# Shaping a minibinder against DNA-entry nuclease

The target, DNA-entry nuclease: MRETKQRRKVLDENDRMDGITFDKLGRMNYHPDFHTNHKSRMSLDEIIYMCKYYEIDGPRTISFAIGRTEHTVMSKVYLLRKAGNFEKYKFMTDDEWLELIS

The starting binder, 84 residues long: SIELILRFLRKQVKKNGEIVKEYEVDDIHVLIGKITSNDKPFAMFMALQPGPFRLAIDIIPVGDKSDEEIIKEGEEFVERIKKR

Predicted structure:
Amino acid sequence: MRETKQRRKVLDENDRMDGITFDKLGRMNYHPDFHTNHKSRMSLDEIIYMCKYYEIDGPRTISFAIGRTEHTVMSKVYLLRKAGNFEKYKFMTDDEWLELIS
Amino acid sequence: SIELILRFLRKQVKKNGEIVKEYEVDDIHVLIGKITSNDKPFAMFMALQPGPFRLAIDIIPVGDKSDEEIIKEGEEFVERIKKR
């Protein structure tokens, strides 16, 4: 009779900073130490922050601020612009944004 | 406003970590977080200057460094920002 295997916790090299790699456009690939919110749905407050400061800070700084890859940030901005929604979030008032952050 | 930006950044840090220190020097607002990903701690240093708002971020592994040592590295980060 086979012994039932407990799912083992693996602490592997993906948890290390020395696993930093880049794509051919120079964007940092997914790294668990930097992109801690990867695969989670981007919240509305994150979208607003990103749209407000994307053009000022650029995708790498935004990527670090919200814990998502540059690819995710740039793709979301592209889709929001294509849908005509980017400027709506960029120019959202502080009062409107405060209600969403709280 | 700068206060709203800081509130958002604190919220982002607190998702996976804690605020180690927050202070203001030479019109630079500094936010230092300690974030854990897969049981590996690292520090996030954020420097925000008011209007036009500029955010600079640096992230380093911290291993077993004390909060005191992390804060000292944050001061070095701020000195680099002042030279920009």

The binder's first helix lies across the target's Y49, Y53, W97 and L98, beside acidic D45 and E46. Its fourth strand covers target T61, F64 and A65, and the sheet reaches a target loop carrying D33 and F34. Every structure and binding verdict here comes from computation, not experiment.

## The first helix and fourth strand

What does I5V + K82R do to the starting design?

Result: The pair is expected to help, and this mutant becomes the current lead. In the first helix, V5 keeps isoleucine's contact with target Y53 and adds W97, while binder N38 and F42 gain contacts with target D33 and F34, respectively. Position 82, in the second helix, has no steady partner before or after, so valine's fit is the likelier cause.

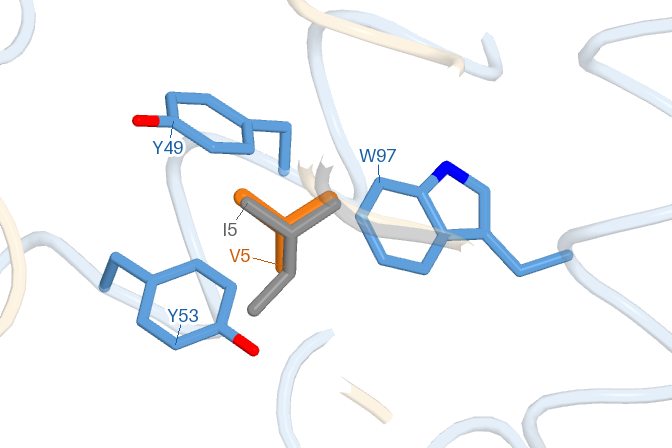
I5V beside target Y53 and W97, with the old side chain gray, the new orange and the target blue. These views use one predicted model apiece and draw its polar contacts as dashes; the text follows the consensus of the predictions, so the two can differ.

How does L4I + N16I + I57T compare with that lead?

Result: It is expected to hurt badly, and no reliable binding arrangement emerges. In the lead, L4 rests against target D94, W97 and L98, N16 hydrogen-bonds to target T36, and I57 covers target T61, F64 and A65. Losing the amide or making the strand more polar could each be costly.

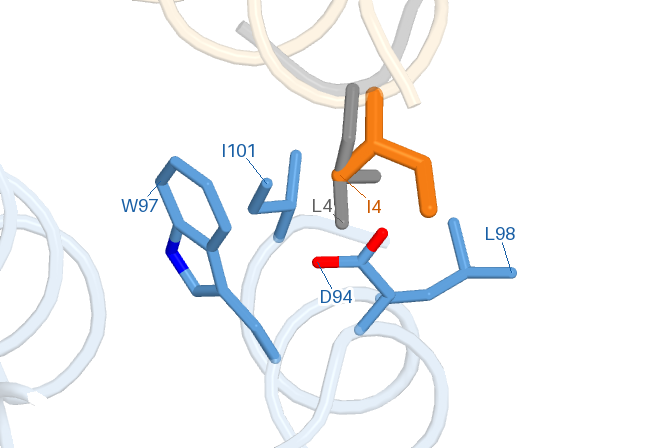
L4I overlaid on the earlier pose, near target D94, W97 and L98.

What about R7N + I57Q?

Result: This should hurt greatly. Binder position 7 lets go of target L98 and I101, and Q57 only grazes the patch isoleucine covered. The binder shifts, losing L55's backbone hydrogen bond to target D57. Both amides may be poor replacements for nonpolar surface, including arginine's long stem.

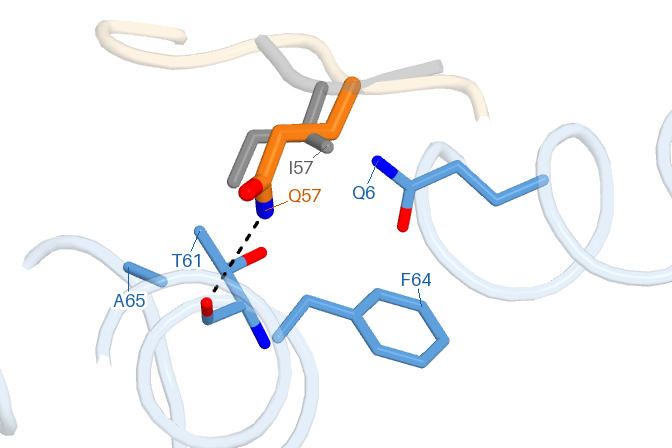
I57Q with target T61, F64 and A65.

What follows from F8H + K15Y?

Result: Severe harm is expected, with the binder's placement uncertain. The lead's F8 nestles among target D45, E46, Y49, I66 and W97, and its K15 forms a salt bridge with target E46. Histidine is smaller and more polar than phenylalanine, and tyrosine lacks lysine's charge, so either could be responsible.

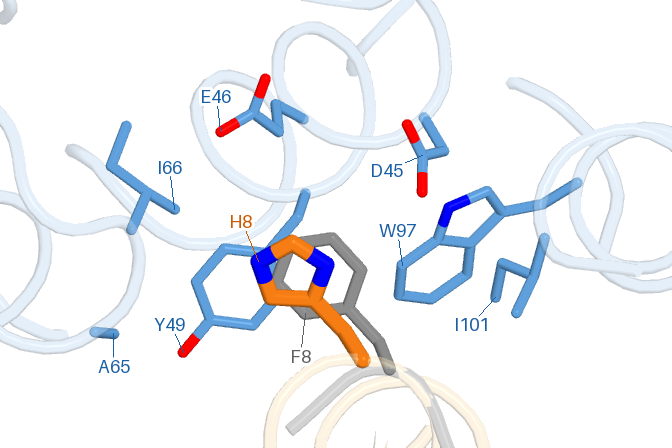
F8H overlaid on the earlier pose, among target Y49, I66 and W97.

How does V5W + R54N fare?

Result: It is expected to hurt sharply and yields no dependable pose. Tryptophan may be too bulky where V5 meets target Y53 and W97, while asparagine may fall short of target I56, which R54 touches from the fourth strand.

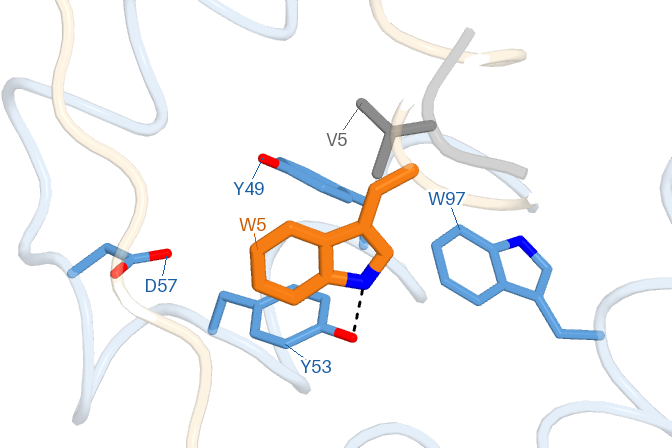
V5W with target Y49, Y53 and W97.

What happens with L4E + F8Y + L55G?

Result: These substitutions should hurt a great deal. The binder sits differently, and positions 4 and 8 lose their steady contacts around target W97. L55 touched target T61 and bonded through its backbone to target D57, whereas glycine merely brushes target Y49. Lost hydrophobic packing is a plausible cause.

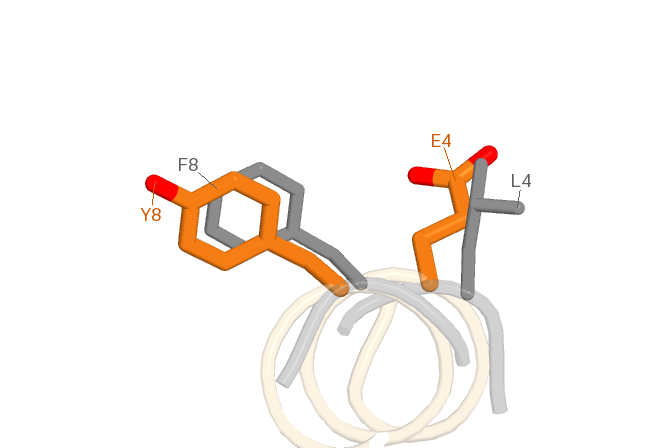
F8Y and L4E, with the old binder overlaid on the new pose.

## The polar rim and the sheet

Where does Q12L + N16S + D58N take us?

Result: It is expected to hurt markedly, leaving no convincing pose. Leucine cannot reproduce Q12's hydrogen bond to target E46, and serine may not reach target T36 as N16 does. Binder D58 has no steady partner, which points toward the two helix substitutions.

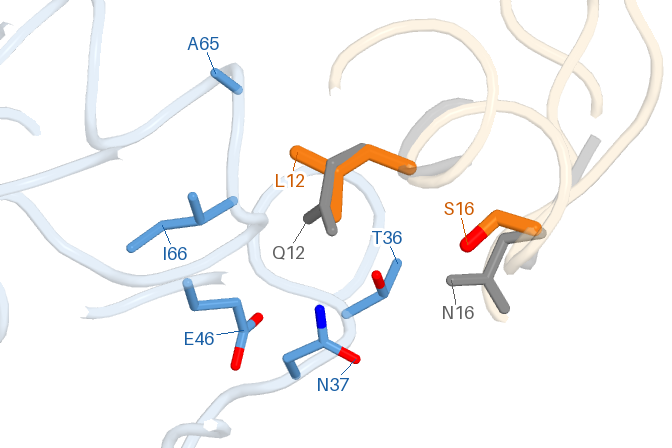
Q12L and N16S near target T36, N37 and E46.

And F42W + I59K, on the third and fourth strands?

Result: Little difference is expected, so the lead stays. W42 keeps the contacts with target D33 and F34 and adds a hydrogen bond to D33. K59 retains target F34 but trades target F64 for a bond to D33's backbone. Polar gains may offset lost packing.

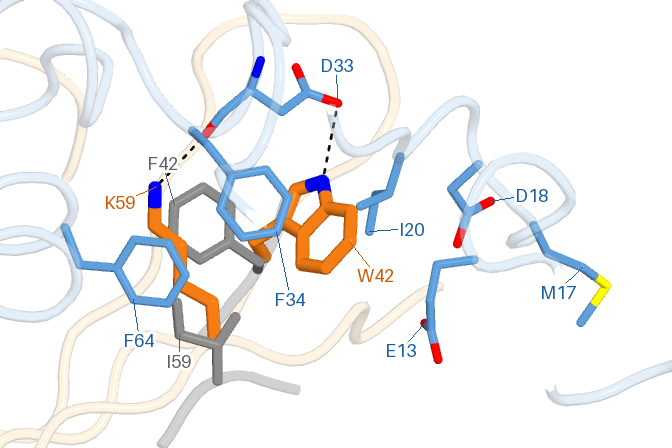
F42W and I59K with target D33, F34 and F64.

What do two valines in the fourth strand, L55V + P61V, bring?

Result: They are expected to hurt considerably. V55 keeps the backbone bond to target D57 but loses leucine's contact with target T61, suggesting that reach matters. Position 61, previously without a steady partner, skims target D15, and binder F53 gains target Y53, apparently without compensating.

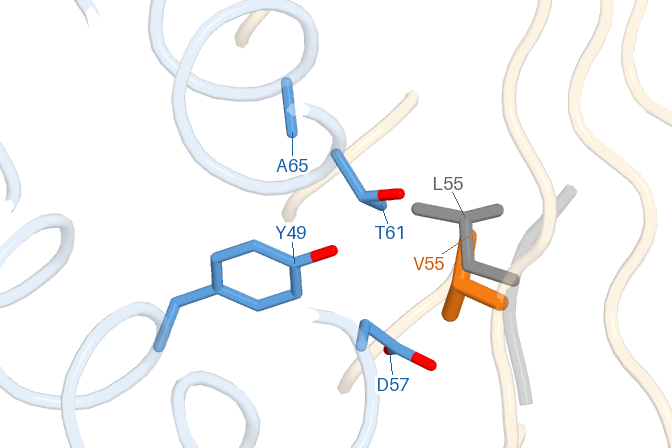
L55V beside target D57 and T61.

## The helix face and its neighbors

What is the effect of F8L + I57A?

Result: Expect it to hurt heavily, with no well-defined pose. Both side chains stay hydrophobic but shrink, perhaps leaving gaps by target Y49 and W97 at position 8, and by target F64 at position 57.

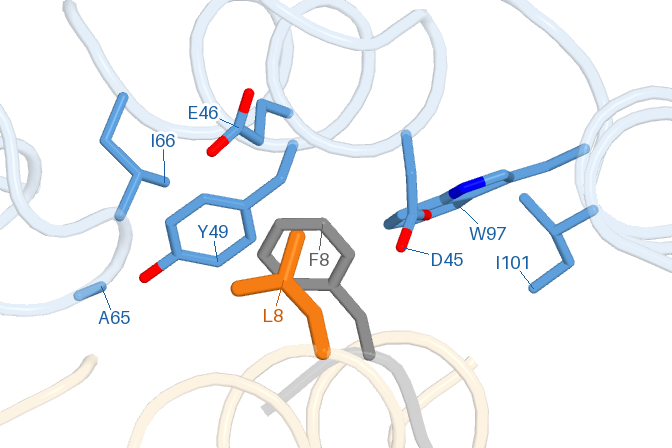
F8L among target Y49, I66 and W97.

How about L4H + F8M + K11Q?

Result: This too should hurt severely, and the binder cannot be placed reliably. Polar histidine replaces the leucine against target W97 and L98, flexible methionine replaces the neighboring ring, and glutamine removes the charge paired with target D45. Their separate effects are unknown.

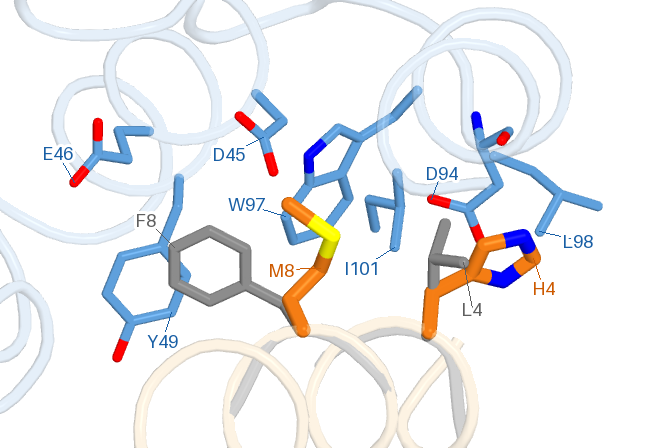
F8M and L4H overlaid on the earlier pose, near target Y49, W97 and L98.

What if isoleucine returns in V5I + K14E?

Result: The mutant is expected to hurt. I5 holds target Y53 but loses W97, strengthening the case for valine. Binder position 14 has no steady contact either way, although its charge reversal could matter near an acidic surface.

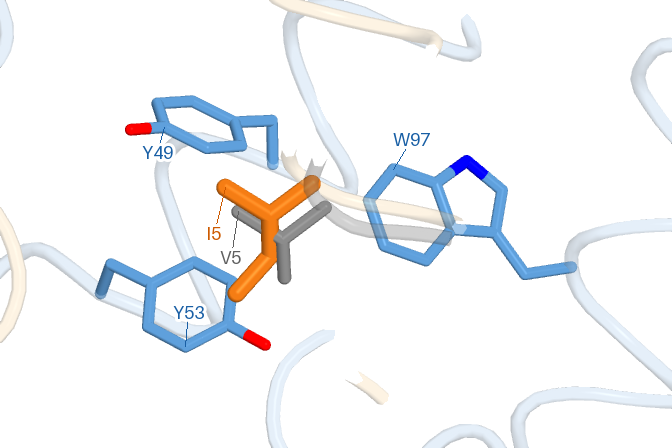
V5I beside target Y53 and W97.

What comes of V5I + F8R + I57A?

Result: Major harm is predicted, and the pose becomes unclear. Arginine brings charge to the ring's site by target Y49, I66 and W97, alanine offers target F64 less surface, and valine's fit at target W97 is given up. Any of these may contribute.

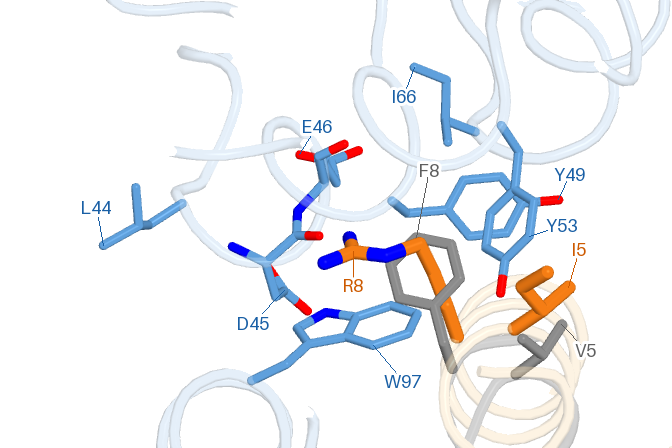
F8R and V5I overlaid on the earlier pose, near target Y49, Y53 and W97.

How does K15F + R54H play out?

Result: It is expected to hurt substantially. F15 touches target T36 instead of forming a salt bridge with E46, H54 leaves target I56 for Y53 and D57, and the binder shifts. The new contacts seem not to replace what the long, basic side chains supplied.

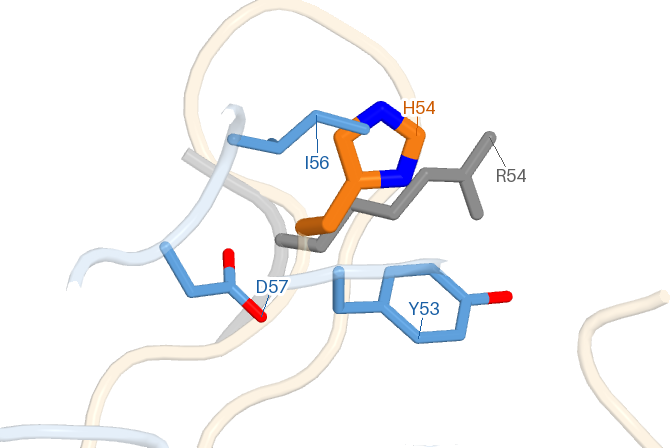
R54H with target Y53, I56 and D57.

What does L4V + M46Q + R54K do?

Result: It is expected to help and becomes the current lead. V4 keeps target D94 and W97 while releasing L98, and binder F8 and K11 now reach target I101. K54 preserves the contact with target I56 and adds a hydrogen bond to its backbone. Third-strand position 46, formerly without a steady partner, lightly meets target A65. The new bond or a better-seated helix could explain the gain, but no substitution is isolated.

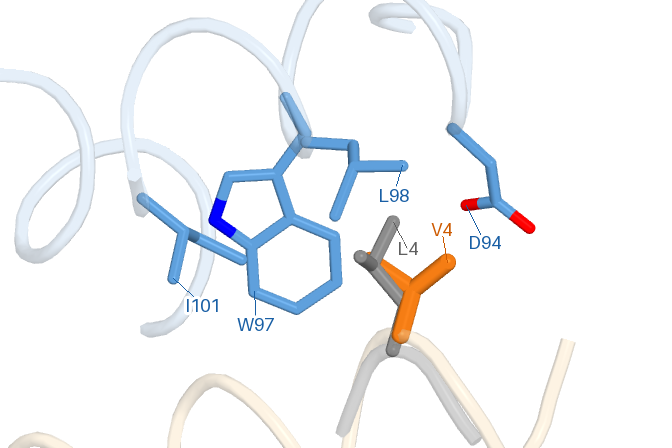
L4V beside target D94, W97, L98 and I101.

From this lead, where does F8I + I35E go?

Result: It should hurt greatly, with no trustworthy pose. Branched isoleucine probably cannot fill the ring's space among target Y49, I66, W97 and I101. Second-strand I35 only grazes target T36, though adding charge there may also matter.

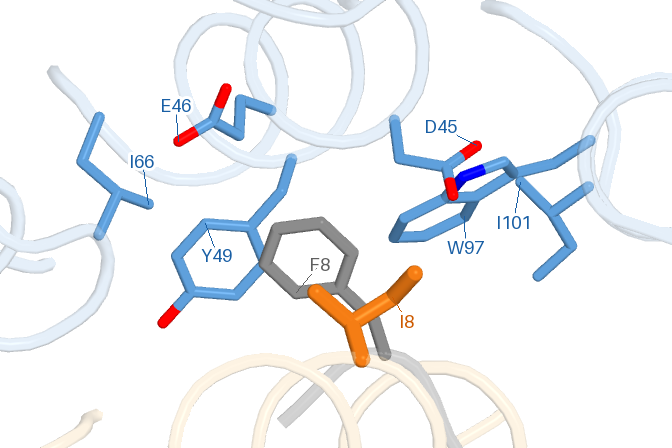
F8I among target Y49, I66, W97 and I101.

And with a different companion, F8I + F53Y?

Result: Again it is expected to hurt badly. The binder docks another way, with I8 just brushing target T4. Y53, whose predecessor skimmed target Y53 and D57, now hydrogen-bonds to target D45 and meets Y49, A65 and I66. Another ring thus takes over part of binder F8's site, hinting that it favors aromatics.

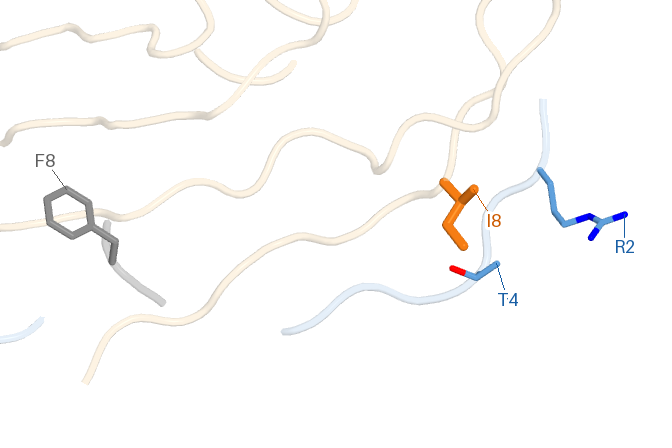
F8I near target R2 and T4, with the old binder overlaid on the new pose.

## The sheet beside the target's loops

What happens with H29N + F42V?

Result: The pair is expected to help and is carried forward. V42 touches target M17 instead of D33 and F34, while second-strand position 29 has no steady contact before or after. Binder V4 picks up target L98, although binder K15 now lies near the like charge of target R68. A smaller residue at 42 may let the sheet settle better, but it is never changed alone.

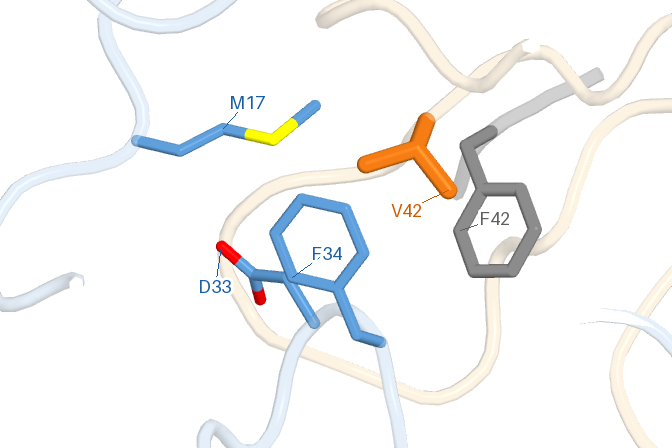
F42V with target M17, D33 and F34.

## The whole interface

The best design carries L4V + I5V + H29N + F42V + M46Q + R54K + K82R. Its interface is confidently modelled, and it is predicted to bind far better than the start.

Its sequence: SIEVVLRFLRKQVKKNGEIVKEYEVDDINVLIGKITSNDKPVAMFQALQPGPFKLAIDIIPVGDKSDEEIIKEGEEFVERIRKR

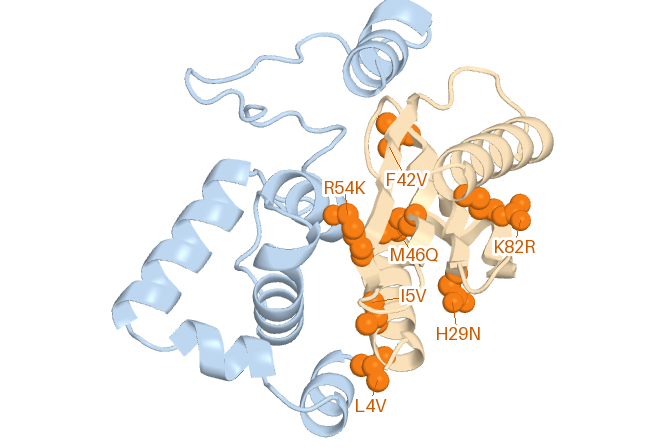
The final complex, with the target pale blue, the binder pale orange and side chains changed from the start as orange spheres.

What does this target want? On the binder's helix, the predictions favor compact valines at 4 and 5 against target W97, and phenylalanine at 8 among target Y49, I66 and W97. Every mutant replacing F8 fares far worse, though each carries other substitutions. Alongside, they favor keeping lysines at 11 and 15 for target D45 and E46, and amides at 12 and 16 for target E46 and T36.

On the sheet, they favor lysine at 54 by target I56, with L55 and I57 supplying hydrophobic cover over target T61, F64 and A65. Binder positions 42 and 59 appear more tolerant, with valine at 42 in the best design. They argue against great bulk at 5, small or polar residues at 55 and 57, and removing the helix's salt bridges and hydrogen bonds.